# Reshaping a nanobody interface against a DUF4440 protein

The target is a DUF4440 domain-containing protein from Bacteroidota.

Target sequence: MSSIILNEQKILDIENQLREAMQKSDVGILDQLLHDDLLFVLSDGEVITKEMDLETHRSGNLVLEEITSSIDSVKQIGENVVVTLSSKIKGKMLEQNFEGNFRYLRVWKMFDGQLKVIAGSCVAI

Starting nanobody, numbered sequentially rather than by an antibody scheme: QVQLVESGGALVQPGGSLRLSCAASGFTIGGKTARWYRQAPGKEREWVAGMLEIFDLISYEDSVKGRFTISRDDARNTVYLQMNSLKPEDTAVYYCNVGLLGRYWGQGTQVTVSS

Predicted complex (target, then binder):
């Protein structure tokens, strides 16, 4: 299993799929890319689950108008891939406009040939 | 258990002032986004004011700018909305909302502005 070598382009592709799914609020694709037991720490310290994240998109409460991302580092540790990236995000949450810069850390893990996010966090920068 | 409770809504004449309070229990409001919404009868709920703490930013809907002020008291775990120069158009149920994803809502407090 750890003998499966993930190249940088494959990680760039999966991160782009996630970004596009978030921007389109594509709950079907998000459901495929997020592990059921995911925990994510938001920039205000709130811990959210996959179900909370999907509901935020499904409800239409979050609208991500622009997301520009740049990967800072990628590290493969066995079947896990740790990614750090910087994003500029513009959007609305419950009608309140926001725009900000964030640094993310995401952990991807391989499950039966498919990468899923198992953990992450973000901070405002 | 997590709870937000609004208070301070009242009947007031045009030009008057009110201060709404939103007391939180079961969690700490420090460092969190706080927002006020209002809903008039037969209308959609609308955003009024927001305090986006992670960027130290405060913003207001255009029709209330200069008249309303959002603030908070971390020691009392309470968010406030000071409303001055009230107009009949400000008549609504006012709701407090807390959290970056806006998951916590109060049950609302009625503000009525009429002569």
């Amino acid at each position: 299993m750890s003998s499966i070598i993930l190249n940088e382009q494959k990680i760039l592709d999966i991160e782009n799929q996630l970004r596009e799914a978030m921007q389109k609020s594509d709950v079907g694709i998000l459901d495929q890319l997020l592990h059921d037991d995911l925990l994510f720490v938001l920039s205000d310290g709130e811990v959210i689950t996959k179900e909370m994240d999907l509901e935020t998109h499904r409800s239409g409460n979050l609208v991500l108008e622009e997301i520009t991302s740049s990967i800072d580092s990628v590290k493969q540790i066995g079947e896990n891939v740790v990614v750090t990236l910087s994003s500029k995000i513009k959007g609305k949450m419950l009608e309140q406009n926001f725009e900000g810069n964030f640094r993310y850390l995401r952990v991807w893990k391989m499950f039966d040939g498919q990468l899923k996010v198992i953990a992450g966090s973000c901070v405002a920068i | 258990q997590v709870q937000l409770v609004e208070s301070g809504g009242a009947l007031v004449q045009p030009g008057g002032s009110l201060r709404l309070s939103c007391a939180a229990s079961g969690f700490t409001i420090g460092g969190k986004t706080a927002r006020w919404y209002r809903q008039a009868p037969g209308k959609e709920r609308e955003w009024v004011a927001g305090m986006l703490e992670i960027f130290d930013l405060i913003s207001y809907e255009d029709s209330v700018k200069g008249r309303f002020t959002i603030s908070r008291d971390d020691a009392r775990n309470t968010v406030y909305l000071q409303m001055n120069s009230l107009k009949p158009e400000d008549t609504a149920v006012y709701y407090c909302n807390v959290g970056l994803l806006g998951r916590y809502w109060g049950q609302g407090t009625q503000v009525t502005v009429s002569s």

However plausible they look, all structures and binding effects here are computed predictions, not measurements.

## Binder positions facing target L94 and Q96

In round 1, the R35G substitution is predicted to reduce affinity relative to the starting design, our first reference. R35, in the binder's CDR1, lies against target M93 and Q96 and hydrogen-bonds to Q96. Glycine keeps no steady contact, so the loss probably reflects both jobs of arginine: packing through its long stem and bonding through its polar tip.

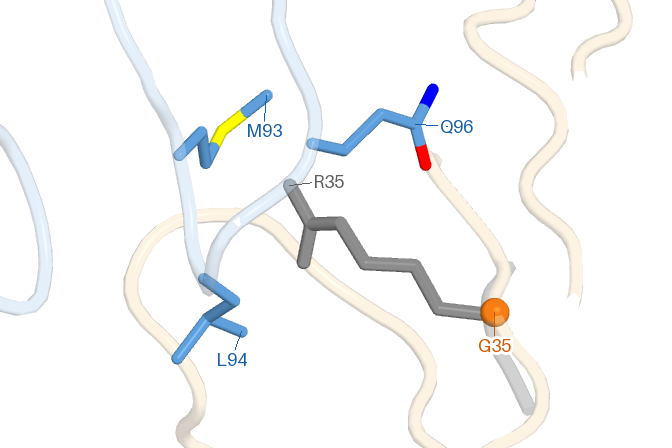
R35G beside target M93, L94 and Q96, with the old side chain in gray, the new one in orange and target residues in blue. Throughout, dashed lines are the polar contacts of just the one model drawn; the discussion ignores those that don't recur across predictions.

Round 2 combines N97L and G102M in CDR3, and in simulations this variant binds far less favorably than the reference. Both original residues only graze target L94, yet the variant has no reliable placement on the target. The swaps may disturb the loop's shape, but their effects cannot be separated.

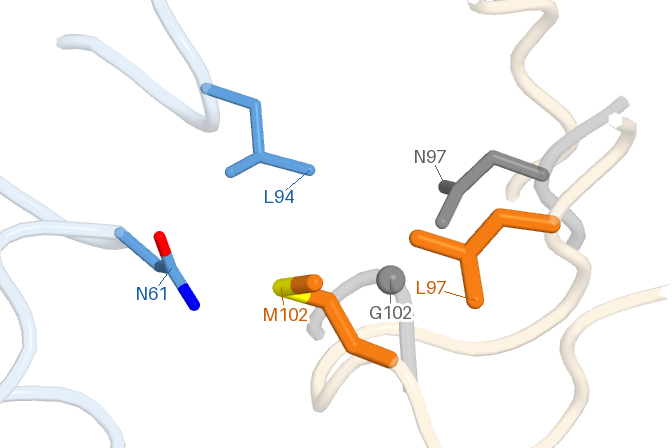
N97L and G102M, shown with target N61 and L94.

The round 3 binder, with G50P in CDR2 and G102K in CDR3, is a much weaker predicted hit. The glycines make only glancing contact, with target Q96 and L94 respectively, and replacing them leaves the binding geometry uncertain. Glycine fits tight spaces and unusual backbone angles, which proline or lysine may be unable to match.

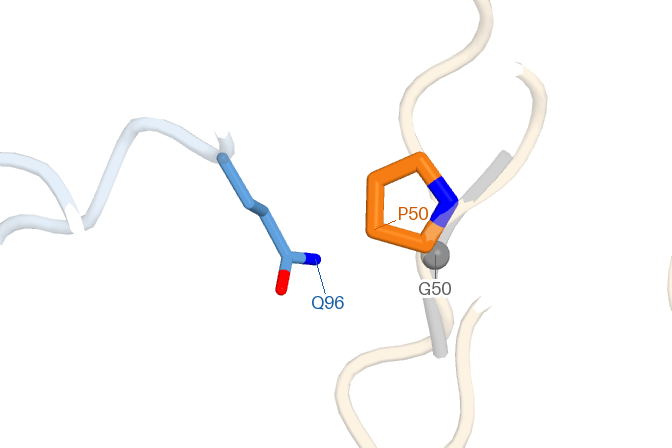
G50P near target Q96, with the variant laid onto the earlier design's pose.

## CDR3 and CDR2 over the target's strands

In round 4, the variant with L101F and R103Q behaves as a compromised binder in the model. In the reference, CDR3 residue L101 nestles against the hydrophobic target residues L42, I48 and M93, while R103 forms a salt bridge with target E46 and leans on target M52. Glutamine cannot supply that charge, and phenylalanine needs more room than leucine. No dependable pose emerges, so either swap could be responsible.

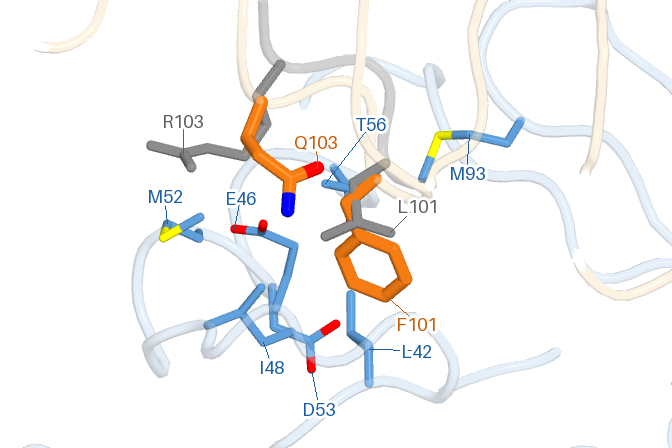
L101F and R103Q among target L42, E46, I48, M52 and M93.

Round 5 pairs S59N with L100I, and predicted binding goes up. In CDR2, S59 hardly reaches target Q96, whereas the longer asparagine hydrogen-bonds to it. In CDR3, I100 keeps leucine's contact with target L42 and trades a backbone hydrogen bond to target D44 for packing against that residue. Binder W47 also settles against target E95, while binder L101 leaves target M93. Better polar pairing and a closer fit may both contribute. The pair is carried forward as the new reference.

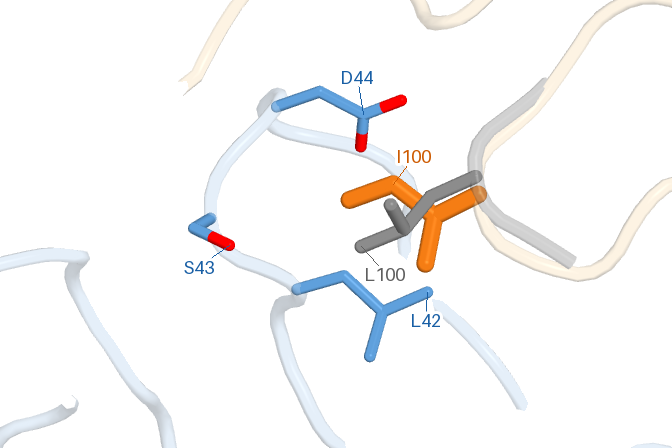
L100I beside target L42, S43 and D44.

For round 6, there is reason to expect that G31F with G102R makes binding much weaker. G31 in CDR1 skims target D44, and G102 skims target L94. With large side chains at both sites, the model finds no convincing complex. Every variant so far that replaces G102 has done this, which casts suspicion on that position.

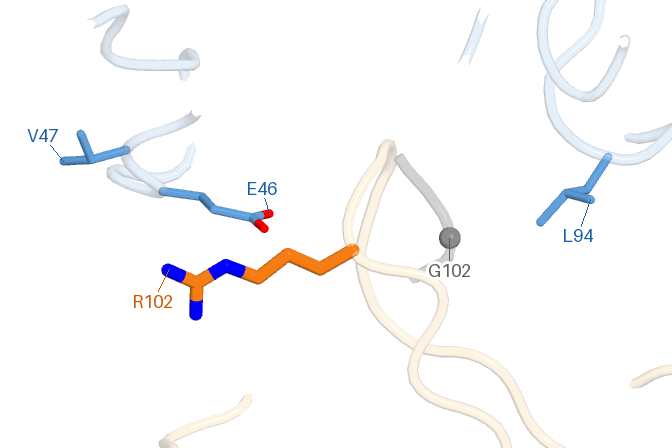
G102R near target E46, V47 and L94, with the variant laid onto the earlier design's pose.

In round 7, the CDR2 substitutions I54A and F55I together enhance predicted affinity. Binder I54 rests on target A124, while alanine only brushes target S43 and A124. Binder F55 covers target G100, F102 and A124, while isoleucine keeps just F102. Reduced contact does not explain a gain, though a less bulky loop may seat more easily. Both swaps join the reference.

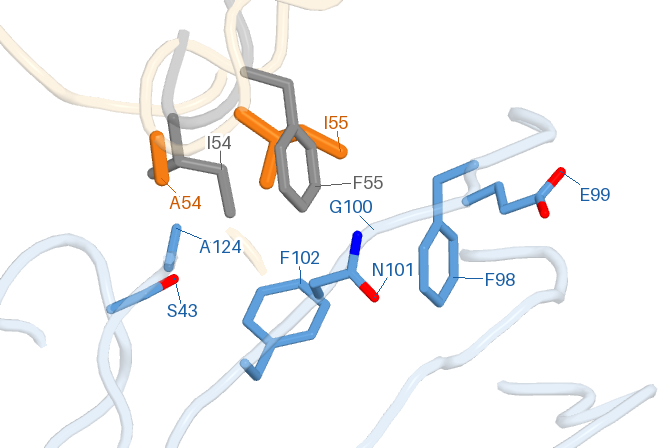
I54A and F55I facing target S43, F98, G100, F102 and A124.

Round 8 tries L101R with G102A, and the simulated variant binds far less favorably than the reference. L101 sits on target L42 and I48, a greasy surface that offers little to a charged arginine. Alanine adds only a methyl group to the glycine beside target L94, but even that can strain a tight turn. The pose becomes unreliable, and both explanations remain open.

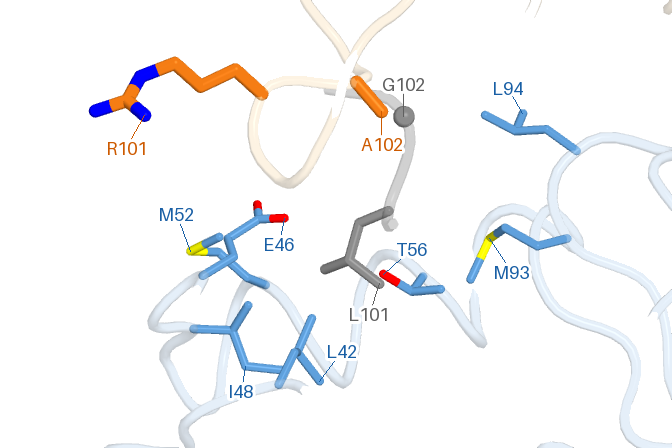
L101R and G102A near target L42, I48, M93 and L94, with the variant laid onto the earlier design's pose.

## CDR1 and CDR3 around target D44 and I48

The round 9 binder, with T33Y in CDR1, is a far weaker hit by prediction. Threonine lightly touches target D44 and Q96, and tyrosine instead grazes target F98. The larger changes are in CDR2: binder I55 leaves target F102, binder L57 leaves target F98, and binder N59 loses a hydrogen bond to the backbone of target N97. The ring seems to push CDR2 away, and new packing on target M93 and L94 does not compensate.

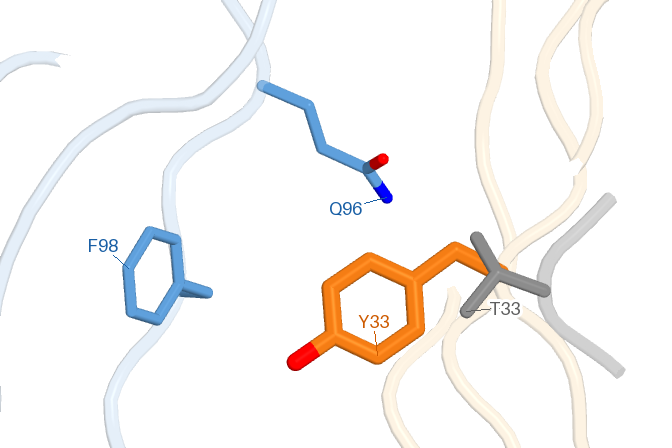
T33Y beside target Q96 and F98.

In round 10, variant K32Y behaves as a severely compromised binder in the model. This CDR1 lysine lies against target D44 and hydrogen-bonds to its backbone, placing a positive charge by an acidic loop. Tyrosine contacts target M52 instead. Binder I100 picks up target M93, but binder R35 loses its hold on target M93 and Q96. This suggests that K32 helps set the position of the whole binder.

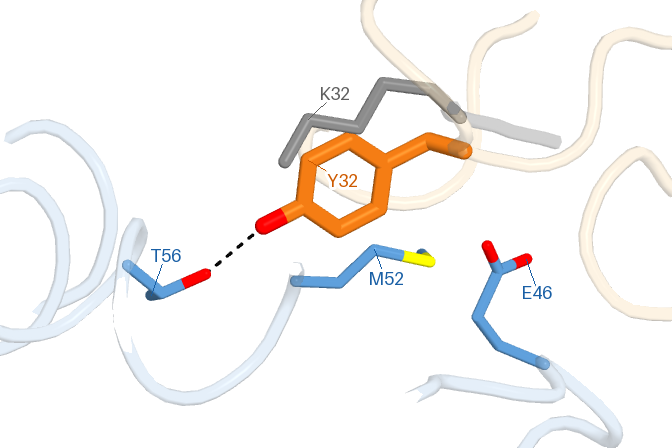
K32Y near target E46, M52 and T56, with the old binder laid onto the new pose.

Round 11 makes L101F alone, and predicted binding stays about level. Phenylalanine keeps leucine's contacts with target L42 and I48 and extends to target T56 and M93, while binder I100 gains a backbone hydrogen bond to target E46. The site evidently has room for a ring without rewarding it, so the reference keeps leucine. In hindsight, R103Q is the likelier cause of the round 4 loss, although the reference has changed since then.

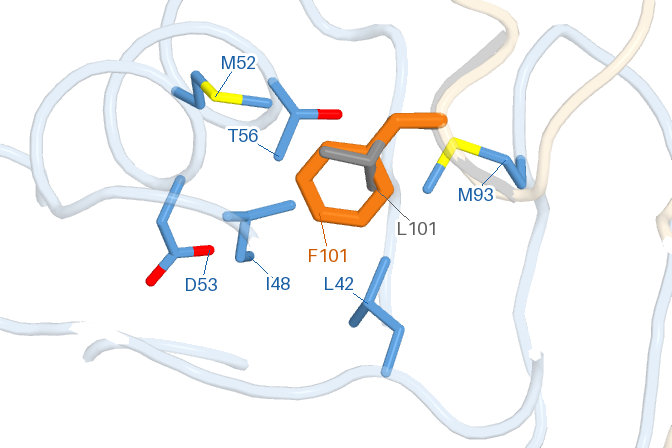
L101F among target L42, I48, T56 and M93.

In round 12, G31L is expected to make binding stronger. The CDR1 glycine is only marginally in contact with target D44, and leucine has no steady target contact at all. Instead, nearby binder I29 now lies across target D44, G45 and E46. The benefit appears to be indirect, with leucine perhaps favoring a loop shape that presents I29 to the target. G31L enters the reference.

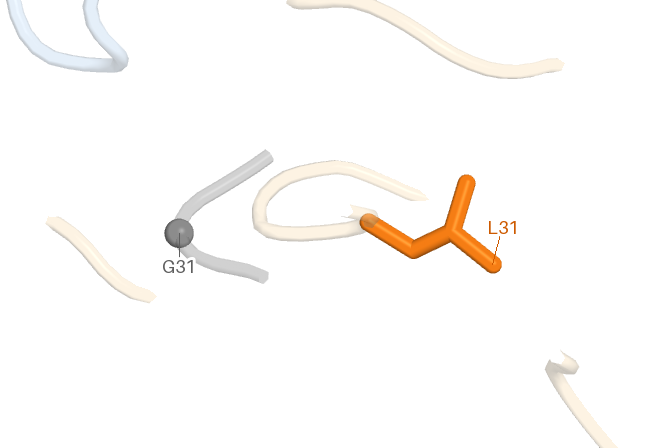
G31L, with the old binder laid onto the new pose and no target residue close enough to be drawn.

## CDR3 and its neighbors along target L42 to E46

In round 13, the CDR3 substitutions G102F and Y104F sharply reduce predicted affinity. G102 brushes target L94 and Y104 brushes target E46, and the variant has no trustworthy docked position. Y104F removes only a hydroxyl, whereas G102F puts a ring where there was no side chain. Given the earlier rounds, the glycine swap is the stronger suspect.

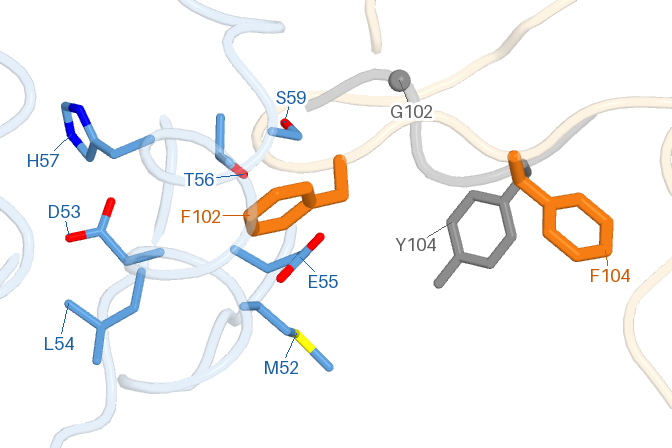
G102F and Y104F near the target stretch from M52 to H57, with the variant laid onto the earlier design's pose.

Round 14 combines L57P in CDR2 with I100V in CDR3, and in simulations the variant binds far less favorably than the reference. Proline gives up leucine's contact with target F98. The shorter valine keeps target L42 and D44 but loses S43, and its backbone hydrogen bond moves from target E46 to D44. Binder L52 and E53 find target Q96 and S43 respectively, but binder I29 comes off the target. Lost hydrophobic packing is a plausible cause, though it cannot be assigned to one swap.

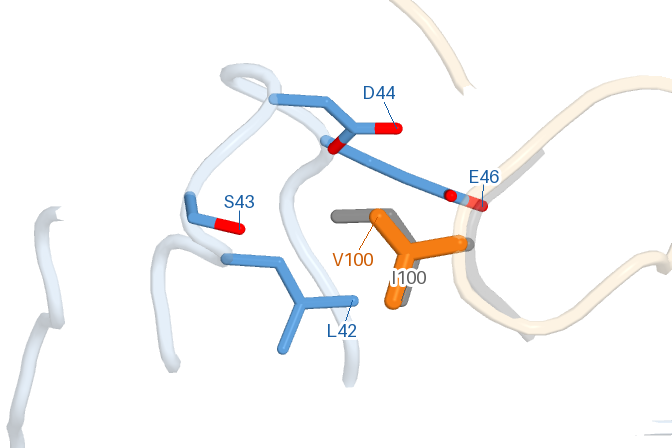
I100V beside target L42, S43, D44 and E46.

The round 15 binder, with R103E and Y104T in CDR3, is a much weaker predicted hit. In the reference, R103 rests on target M52. Glutamate instead brings a negative charge close to target E46, and threonine loses tyrosine's light touch on that same residue. Binder K32 forms a salt bridge with target E46 and binder L101 reaches target M93, but the I29 contacts disappear. Charge repulsion probably contributes to the loss.

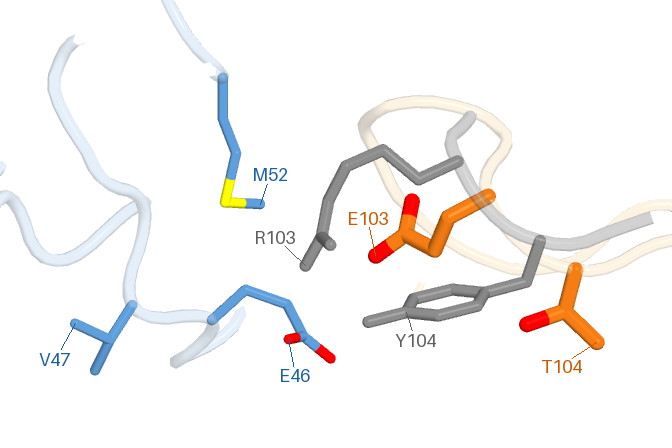
R103E and Y104T near target E46, V47 and M52.

In round 16, the variant with A54I and G99Y behaves as a badly compromised binder in the model. A54 in CDR2 just reaches target S43 and A124, and G99 in CDR3 sits at the edge of target D44 and E46. The variant cannot be placed with confidence. Earlier designs docked with isoleucine at 54, so crowding by tyrosine at 99 is the more likely explanation.

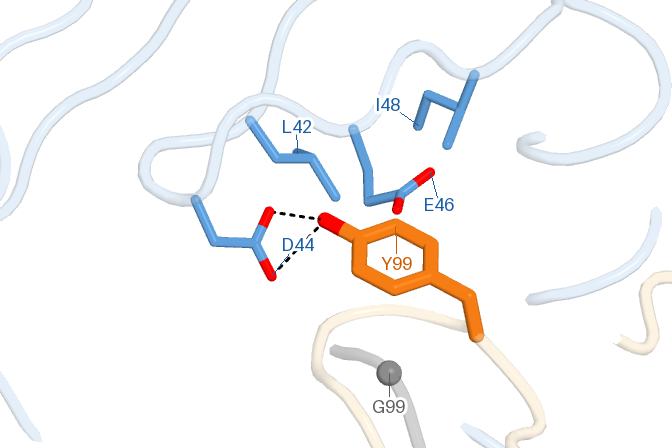
G99Y among target L42, D44, E46 and I48.

Round 17 pairs I100T with L101F, and predicted binding goes down. Threonine keeps target L42 and hydrogen-bonds to target D44, but gives up isoleucine's packing on target S43 and D44 and its backbone bond to target E46. F101 again spreads over target L42, I48, T56 and M93. Since L101F was neutral in round 11, the smaller, more polar residue at 100 probably accounts for the decline.

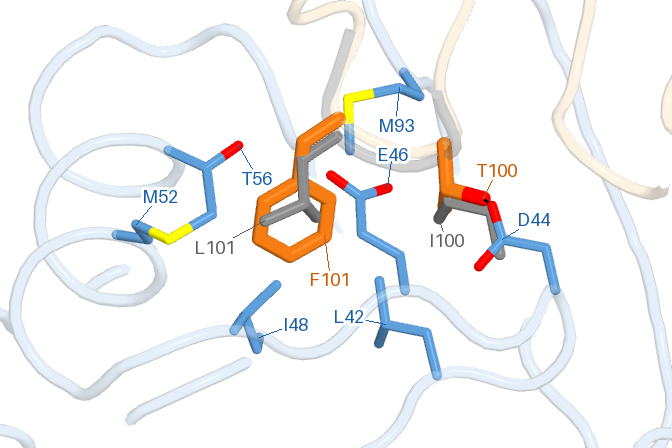
I100T and L101F facing target L42, D44, E46, I48, T56 and M93.

For round 18, there is reason to expect that I100P with L101M makes binding weaker. Methionine covers the same target residues as phenylalanine did. Proline rests on target E46 but abandons target L42, S43 and D44, and the backbone hydrogen bond is lost, consistent with proline's lack of an amide hydrogen. Binder G50 and A54 gain contact with target Q96 and S43 respectively, while binder I29 loses target D44 and E46. Position 100 again looks the likelier cause.

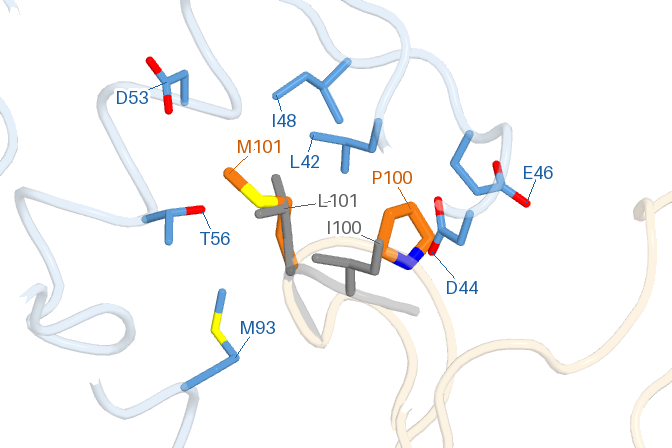
I100P and L101M facing target L42, D44, E46, I48, T56 and M93.

## The complete interface

The best design overall is the reference from round 12, carrying G31L, I54A, F55I, S59N and L100I. It is predicted to bind far better than the starting nanobody, and its interface is modelled with confidence.

Final sequence: QVQLVESGGALVQPGGSLRLSCAASGFTIGLKTARWYRQAPGKEREWVAGMLEAIDLINYEDSVKGRFTISRDDARNTVYLQMNSLKPEDTAVYYCNVGILGRYWGQGTQVTVSS

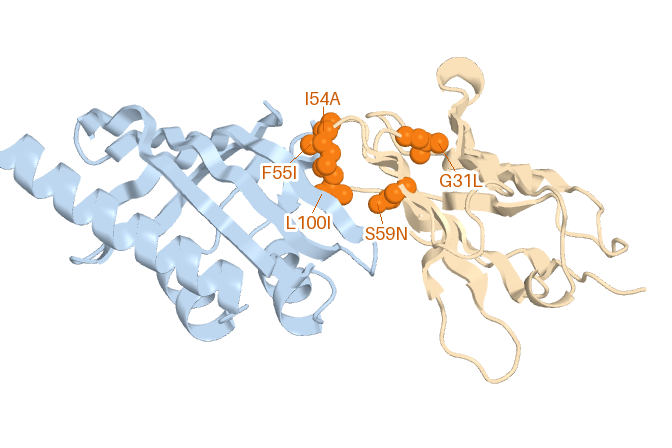
The whole final complex, with the target in pale blue, the binder in pale orange and the side chains that differ from the start as orange spheres.

## What this target wants from a binder

The predictions favor hydrophobic CDR3 residues over target L42 and I48. Isoleucine is the preferred residue tried at binder position 100, where its backbone also bonds to target E46. Leucine suffices at 101, and phenylalanine adds no clear benefit. Around acidic target D44 and E46, the models favor positively charged binder K32 and R103, together with packing from binder I29, apparently helped by L31.

Along target M93 to N97, the predictions favor side chains that can hydrogen-bond: binder R35 and N59 both engage target Q96. Framework residues Y37, W47 and W105, never varied here, add aromatic packing around target L94 to Q96. In CDR2, moderately sized hydrophobic I55 and L57 meet target F102 and F98, with a small alanine at 54.

The models disfavor removing the side chain of binder R35, placing tyrosine at 32 or 33, and bringing a negative charge to 103. Variants with proline at 50, 57 or 100, or without glycine at 99 or 102, also fare poorly, although each carries a second swap. Binder G102 is the most consistent warning: it hardly contacts the target, yet every variant that replaces it loses a dependable pose.